Sequence changes in a minibinder against glycosyl transferase group 1

The target is glycosyl transferase group 1 from Alteromonadales.

Target sequence: MTRPKKIAFIKMASFSHTNEKLLDALQVKFPSYEFDVIDVNDLISCRDPVCLLVAFFQYKKEILFGNKELMKCRTRTSFYMKRIRLKILKRLAQDQYLFTFQTQSLFDASTDSVPHFLYTDHTHLANLFYPGFDPKQLYRDSWTNAEKQIYHHATINFTMSSHVLTSIVEQYRCDPHDVVMARCGSHINPPDNVDYLEQRYEMKNILFVGVDWERKGGPRLIEAFKSVLKVHPDARLTIVGCSPDVDVENCKIVGAVPLAEVQDYYLQASLFCLPTRREPFGIVFLEAFAHKLPVVSNDLGALPDIVQEGVTGYLVGCNDTDLLAQRLITLLSEPHKCKEFGSRGYAYFLENYTWEKTAAIIAHHINVVLESKKG

Starting binder sequence: HDYPFGVSDEDFRRYVEGKRELYELVAEDGDELLRRVRRAFAPVDDDELRERLMDFFREMLAEVRR

Co-folded model of the target and the binder:
């Protein structure tokens, strides 16, 4: 008698290209199964006018006079959550599945009939752990309650980072045995056949890459860089991805560039510094490691999982500008340490941030659940 | 009984309350309200839909001004 030969993979859009990569890696782990890939935006368009209007009126003050975005509010209403769940359940009823798997917590694709798994890089309540986060910026309680139900409906929640695991356990009160850190892979391809200049780490070129100058800690980096210049007058700061109005010597404002051109700046840098105030995933830090750059950043979010203090870089307190400057000065004074940290960061990246390893962790735990159901 | 497009009683009630509050704000500066609404809907990648939504809000403003 034929067992279910299908697995449902339910997603919203690309998830910063995560969905494609994770799906490919899971298919390798479940080669005898056909994956039905369901994009919830095919079930309710992201341009659905009723969903947009409902979200607009529910969040009108925050959208018109605050800092909430309509397109993010669209999925954070009771109307959307109920409507998308009905459409998902109708779609899933067309077939029999071994299990269901969703990415992110923006919908509930669980059923009562098969195990359900979820993979995410963040939670809404984890924002409360970031310094300076205003609790008034949280979405409505109806959304946070729905998000809690989504995590509780998953047989296992898989997380990219330890701080998200902590959030699901402590803030959403999920059983810690049912939450697993699986990390993530990378779509970053380290440059091939690149002969880094021997003097690279002696050139004292600090690189910052980010769009949101304030959120990425740009002003604090400028304060620290002024102190760096007192010790290293030849130090340089290259700012890519935004165009802040700063008047500091040796500071190059590049602005926004195509993604393909960003690599040239990584290749020319001596170290990477992004003292971000919020970072749920941290792709730019993995890019720095892929280019053998030591990293200096803040001790928050996903960063303690990515940066190994005193081995691949330094993590400082989010408001500790003096220590930030001190760590930059130290690395610029010690090119051999920069090279060592960069090499170790590269090795750490290659070893730990592969989709094969993430999929292996996920598949192992799924298979344990499936064997226990056989009883 | 549900409203059109699967809207619940609670969702419809929120819409009515939100519309009433916007009428109160329009009395202060309707042109500024329309500019803020246009800015809010700018990320919607569909020019025809954006203009239909803006027509909806222009009609709402015209109703208040009567």
């Amino acid at each position: 008698m034929t067992r279910p030969k299908k697995i449902a993979f339910i997603k919203m859009a690309s998830f910063s290209h995560t969905n494609e990569k994770l799906l490919d890696a899971l298919q390798v782990k479940f080669p005898s199964y056909e994956f039905d890939v369901i994009d919830v935006n095919d079930l309710i368009s992201c341009r659905d006018p009723v969903c947009l209007l409902v979200a607009f009126f529910q969040y009108k003050k925050e959208i018109l006079f605050g800092n909430k975005e309509l397109m993010k509010c669209r999925t954070r209403t009771s109307f959307y959550m109920k409507r998308i769940r009905l459409k998902i359940l109708k779609r899933l009823a067309q077939d029999q599945y071994l299990f269901t798997f969703q990415t992110q917590s923006l919908f509930d694709a669980s059923t009562d009939s098969v195990p359900h798994f979820l993979y995410t890089d963040h939670t809404h309540l984890a924002n409360l752990f970031y310094p300076g986060f205003d609790p008034k910026q949280l979405y409505r309680d109806s959304w946070t309650n729905a998000e809690k139900q989504i995590y509780h409906h998953a047989t296992i929640n898989f997380t990219m980072s330890s701080h998200v695991l902590t959030s699901i356990v402590e803030q959403y009160r999920c059983d810690p045995h049912d939450v697993v850190m699986a990390r993530c892979g990378s779509h970053i391809n380290p440059p091939d056949n690149v002969d880094y200049l021997e003097q690279r780490y002696e050139m004292k070129n600090i690189l910052f890459v980010g769009v949101d100058w304030e959120r990425k800690g740009g002003p604090r980096l400028i304060e620290a860089f002024k102190s760096v210049l007192k010790v290293h007058p030849d130090a340089r700061l290259t700012i890519v991805g935004c165009s802040p109005d700063v008047d500091v010597e040796n500071c190059k404002i590049v602005g926004a560039v195509p993604l393909a051109e960003v690599q040239d700046y990584y290749l020319q840098a001596s170290l990477f510094c992004l003292p971000t105030r919020r970072e749920p995933f941290g792709i730019v830090f993995l890019e720095a490691f892929a280019h053998k750059l030591p990293v200096v950043s803040n001790d928050l979010g996903a960063l303690p999982d990515i940066v190994q203090e005193g081995v691949t870089g330094y993590l400082v307190g989010c408001n500790d500008t003096d220590l930030l400057a001190q760590r930059l000065i130290t690395l610029l004074s010690e090119p051999h340490k920069c090279k060592e940290f960069g090499s170790r960061g590269y090795a750490y990246f290659l070893e730990n941030y592969t989709w094969e390893k993430t999929a292996a962790i996920i598949a192992h735990h799924i298979n344990v659940v499936l064997e226990s159901k056989k009883g | 009984h549900d409203y059109p497009f699967g809207v619940s009683d609670e969702d419809f009630r929120r819409y009515v309350e939100g519309k009433r509050e916007l009428y109160e704000l329009v009395a202060e500066d309707g042109d500024e309200l329309l500019r803020r609404v246009r800015r809010a809907f700018a990320p919607v990648d569909d020019d025809e839909l954006r203009e239909r939504l803006m027509d909806f809000f222009r009609e709402m403003l015209a109703e208040v001004r009567r």

All structures and effects on binding described here are computed predictions, not measurements.

The first mutant combines Val7Tyr, Gly18Met and Phe41Tyr. In the starting binder, loop residue Val7 rests on target Phe79, Gly18 in helix 1 grazes target Phe57 and Lys60, and Phe41 in helix 2 lies against target Phe56 and Leu70. Applied to this binder, the changes are predicted to be highly detrimental to binding. No reliable bound structure emerges. All three add bulk, so crowding is a possible cause.

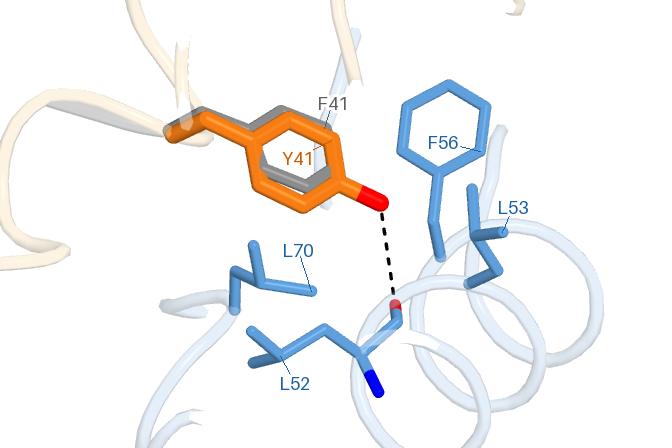
Phe41Tyr near target Phe56 and Leu70, with the old side chain in gray, the new one in orange and target residues in blue. Throughout, dashed lines are the polar contacts of just the one model drawn; the description keeps to bonds found in a majority of the models.

The second mutant joins Val7Tyr to Leu33Tyr and Val37Phe in helix 2, where Leu33 brushes target Leu64 and Val37 meets target Phe56. Versus the starting design, it is predicted to be a much weaker binder. Its placement is uncertain, perhaps because the aromatic rings do not fit where smaller aliphatic groups sit.

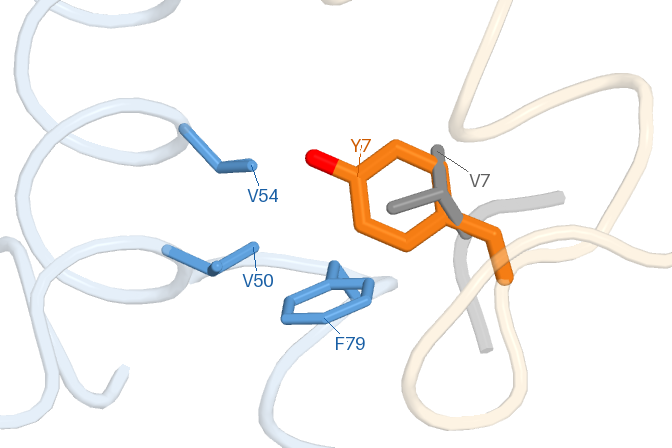
Val7Tyr with target Val50, Val54 and Phe79.

The third mutant carries Phe5Trp, Ala40Met and Phe57Met. Binder Phe5, in a loop, contacts target Val50, and Ala40 in helix 2 just reaches target Ile63 and Leu70. Binder Phe57 in helix 3 sits against target Leu53, Phe56 and Phe57. The computed verdict is strongly unfavorable, with no dependable pose. Losing an aromatic ring from this hydrophobic cluster may contribute, although that change is not tested alone.

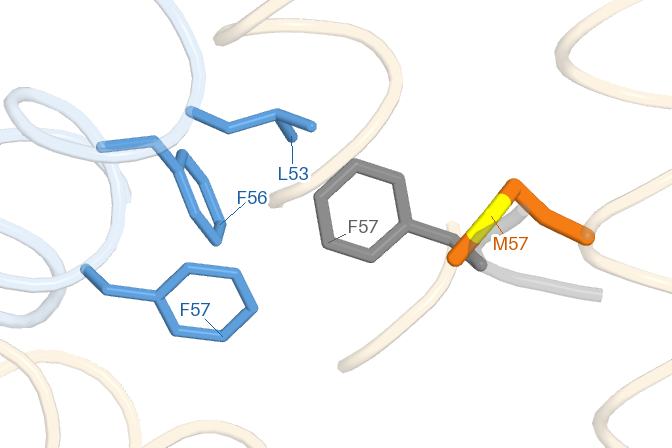
Phe57Met laid onto the earlier design's pose, with target Leu53, Phe56 and Phe57.

Gly6Lys and Arg36Ser come next. Binder Gly6 is a loop residue at the edge of target Phe79, while Arg36 in helix 2 hydrogen-bonds to the backbone of target Leu64 and lies along target Leu64 and Phe65. The predicted interaction suffers severely, and the new contacts cannot be assigned. Serine is probably too short to replace arginine, and losing glycine may strain the loop.

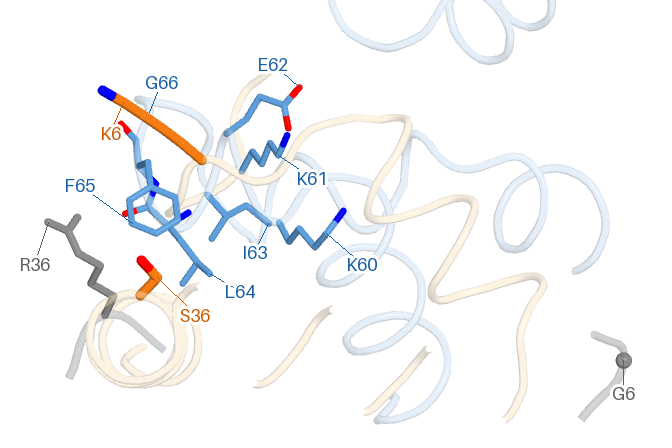
Arg36Ser and Gly6Lys superimposed on the earlier pose, with target Lys60 through Gly66.

Ala40Leu and Asp45Glu alter the binder alanine near target Ile63 and Leu70 and a loop aspartate in marginal contact with target Arg47. Together they are predicted to harm binding greatly. The model settles on no clear arrangement, so an overly large leucine at position 40 is only a tentative explanation.

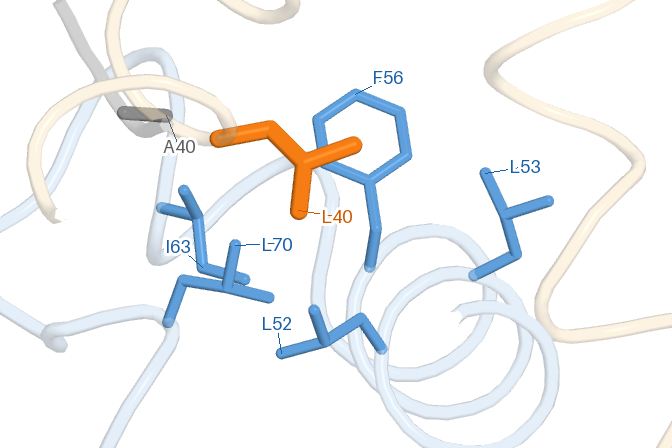
Ala40Leu on the earlier pose, with target Phe56, Ile63 and Leu70.

Tyr15Gln and Phe41Asp replace two binder rings: Tyr15 in helix 1, which rests on target Phe57, and Phe41, which covers target Phe56 and Leu70. Compared with the starting design, this mutant is expected to bind far more weakly. It has no trustworthy pose. Polar side chains probably cover these nonpolar residues poorly, and burying a charged aspartate would be costly.

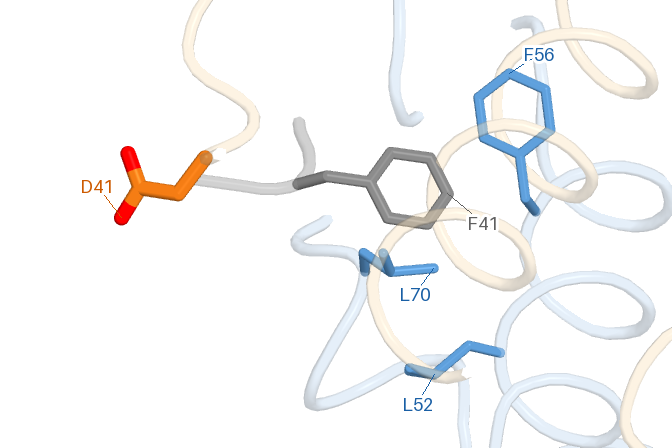
Phe41Asp on the earlier pose, with target Leu52, Phe56 and Leu70.

The next mutant pairs Arg14Asn with Ala40Phe. Binder Arg14 in helix 1 skims target Gln58, Ser78 and Ser142, much as Ala40 skims target Ile63 and Leu70. The prediction is a large loss, without a well-defined complex. Methionine, leucine and phenylalanine at position 40 all appear in poorly performing mutants, which suggests limited room, though each comes with other changes.

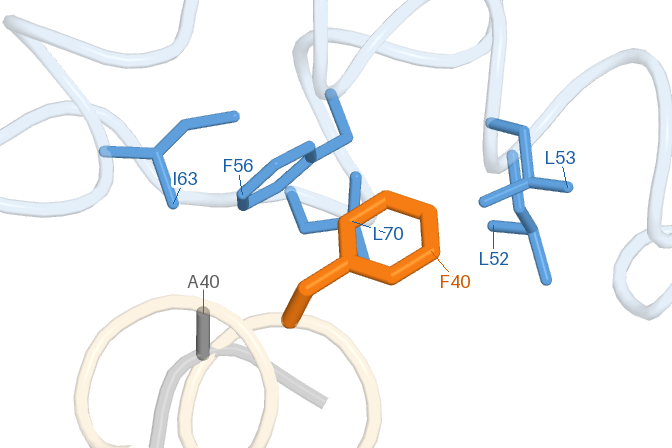
Ala40Phe overlaid on the earlier pose, with target Phe56, Ile63 and Leu70.

Glu21Asp and Leu49Tyr affect binder Glu21 in helix 1, which forms a salt bridge with target Lys60, and Leu49 in helix 3, which leans on target Arg47. The modelled interaction deteriorates sharply, leaving the pose unresolved. The shorter aspartate may not reach the lysine, or tyrosine may fit badly beside the arginine.

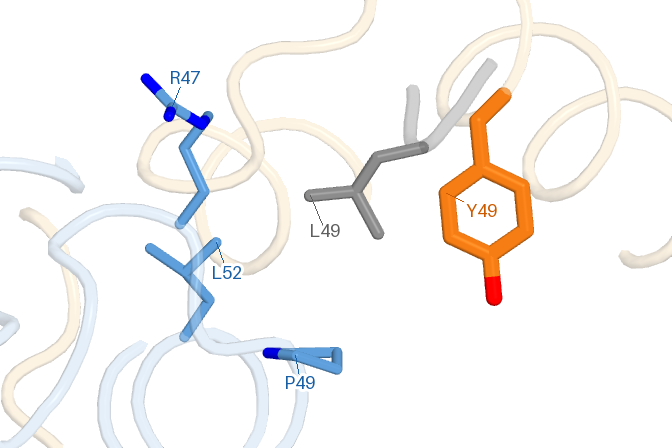
Leu49Tyr on the earlier pose, with target Arg47, Pro49 and Leu52.

Asp9Glu and Leu53Phe are also made in the starting design. Binder Asp9 in helix 1 has no persistent target contact, and binder Leu53 in helix 3 meets the target's own Leu53. The pair is predicted to benefit binding, and this mutant becomes the best design so far. Glu9 still has no steady partner, whereas Phe53 spans target Pro49, Leu52 and Leu53. Wider hydrophobic coverage is the likely reason, but the changes are not tested separately, and both are carried forward.

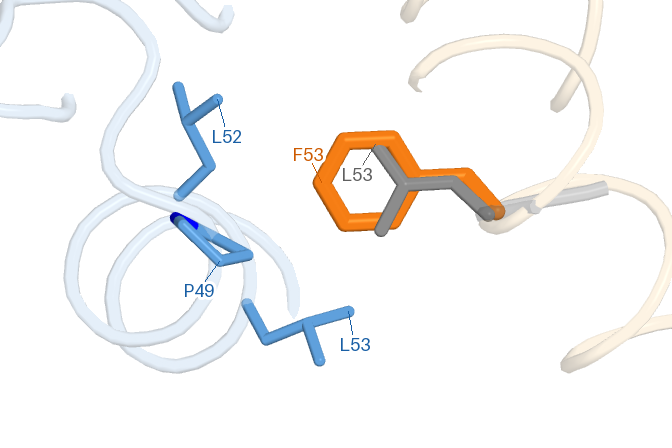
Leu53Phe with target Pro49, Leu52 and Leu53.

Asp45Glu and Met60Leu are added to this design, in which binder Asp45 makes a backbone hydrogen bond and a salt bridge to target Arg47, and Met60 in helix 3 contacts target Phe57. Versus the best design so far, the mutant is predicted to be the weaker binder and is set aside. Leu60 keeps the contact with target Phe57, but Glu45 only grazes target Arg47. The lost polar interactions may matter in this background.

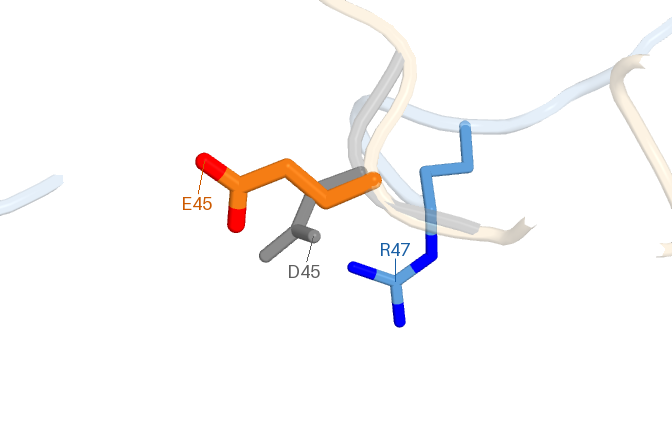
Asp45Glu with target Arg47.

Arg36Lys is then paired with Met60Leu. Binder Arg36 still bonds to the backbone of target Leu64, and Met60 lies on target Phe57. The computed verdict is detrimental. Lys36 stays against target Leu64 and Phe65 but lacks the hydrogen bond, and Leu60 has no lasting contact here. Either loss could account for the decline.

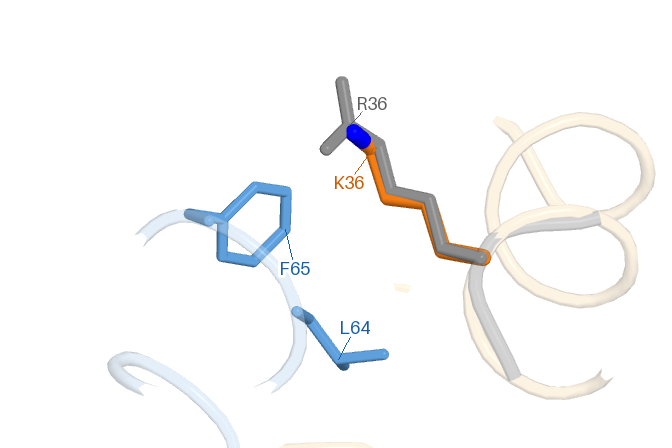
Arg36Lys with target Leu64 and Phe65.

Glu21Tyr, Arg36Phe and Phe57Tyr change the binder residues that, respectively, pair with target Lys60, bond to target Leu64 and rest on target Phe56. The predicted interaction suffers greatly, and no credible pose results. The aromatic replacements at positions 21 and 36 cannot reproduce the salt bridge and arginine's hydrogen bond, which plausibly contributes.

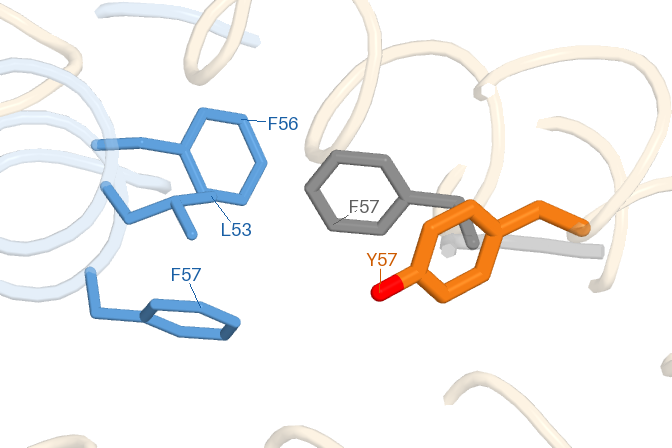
Phe57Tyr laid onto the earlier pose, with target Leu53, Phe56 and Phe57.

Another mutant combines Lys19Leu, Asp45Glu and Met60Leu. Binder Lys19 in helix 1 lightly contacts target Phe57, Asp45 pairs with target Arg47, and Met60 sits against target Phe57. Applied to the best design so far, these changes are predicted to be highly beneficial, and all three are carried forward. Leu19 still only brushes target Phe57, Leu60 rests on it, and Glu45 gives up the polar bonds to target Arg47. Elsewhere, binder Phe5 shifts from target Val50 to Pro49, Tyr15 gains target Leu53, and Leu22 gains target Leu64. Binder Val7 loses target Phe79, and binder Phe56 loses target Phe57.

Because Asp45Glu and Met60Leu together are unfavorable without it, Lys19Leu accounts for the gain in this background. Its own contacts do not explain the effect. Replacing a charge with a nonpolar side chain may let the helices settle differently against the target.

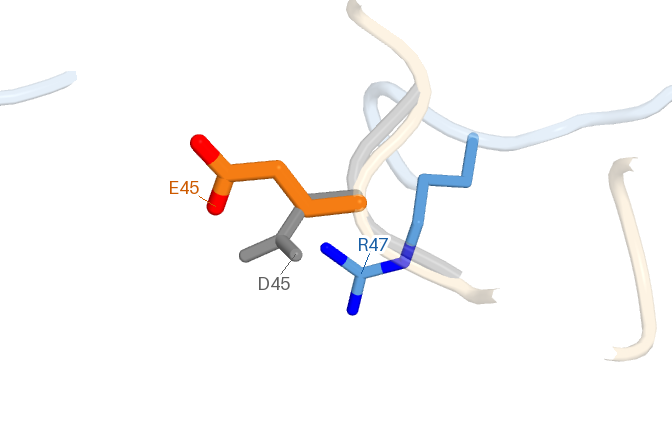
Asp45Glu in this mutant, beside target Arg47.

Phe56Met and Phe57Tyr alter neighbors in helix 3. Binder Phe56 touches target Leu53, and binder Phe57 touches target Leu53, Phe56 and Phe57. Versus the best design so far, the mutant is predicted to bind about equally well and is not kept. Both new residues retain those partners, although binder Phe5 loses target Leu53. Both positions seem to tolerate another large, mostly nonpolar side chain in this background.

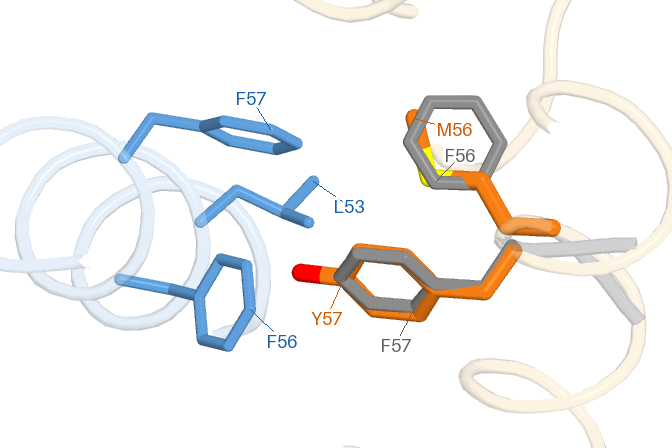
Phe57Tyr and Phe56Met with target Leu53, Phe56 and Phe57.

Leu22Val and Ala40Val change binder Leu22 in helix 1, which contacts target Phe56, Lys60 and Leu64, and Ala40, which lightly meets target Phe56, Ile63, Leu64 and Leu70. The computed effect is negligible, and neither change is kept. Val22 trades target Phe56 for Phe65, while Val40 fits more closely against the alanine's neighbors. A small gain and a small loss may cancel, or both changes may be neutral.

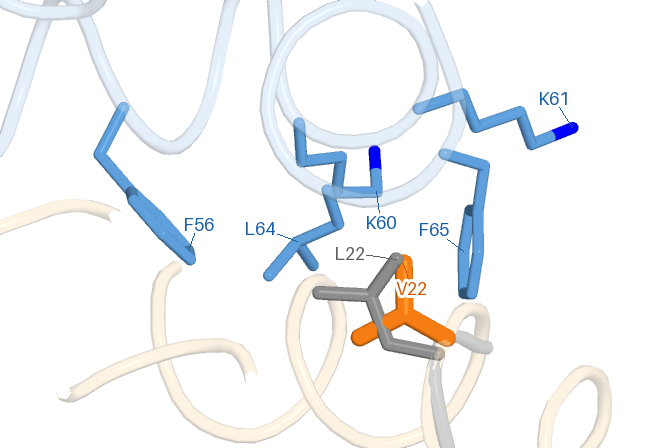
Leu22Val with target Phe56, Lys60, Lys61, Leu64 and Phe65.

The best design overall carries Asp9Glu, Lys19Leu, Asp45Glu, Leu53Phe and Met60Leu. It is predicted to bind far better than the starting design, and its interface is modelled with confidence.

Final binder sequence: HDYPFGVSEEDFRRYVEGLRELYELVAEDGDELLRRVRRAFAPVEDDELRERFMDFFRELLAEVRR

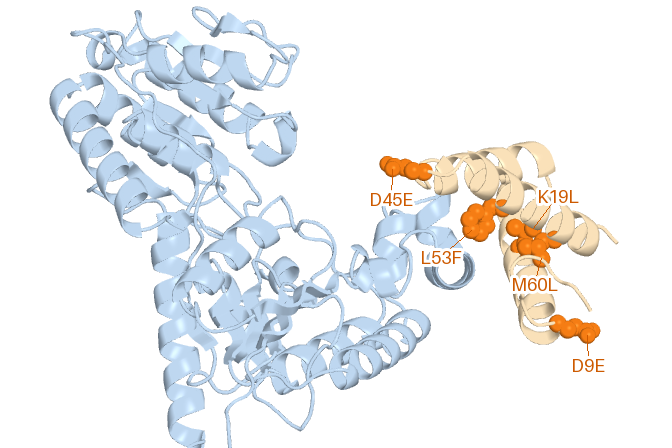
The final complex, with the target in pale blue, the binder in pale orange and side chains that differ from the start as orange spheres.

The predictions favor a binder that covers the target's hydrophobic helical surface from Pro49 to Leu70. Aromatic binder residues Phe5, Tyr15, Phe41, Phe53, Phe56 and Phe57 carry much of this interface, with methionine at 56 and tyrosine at 57 tolerated together. Aliphatic residues at binder positions 22, 25, 26 and 37 cover the area around target Leu64 and Phe65, while Val44 and Leu49 meet target Arg47. Leucine is favored over lysine at binder position 19 despite little direct contact, whereas Glu9, Glu45 and Leu60 have no demonstrated benefit of their own.

The predictions also favor keeping binder Glu21 for its salt bridge to target Lys60, and Arg36 for its hydrogen bond to the backbone of target Leu64. They argue against replacing either one, introducing small polar residues at binder positions 15 and 41, or placing anything larger than valine at position 40. These cautions are inferences, since each rests on mutants with several changes.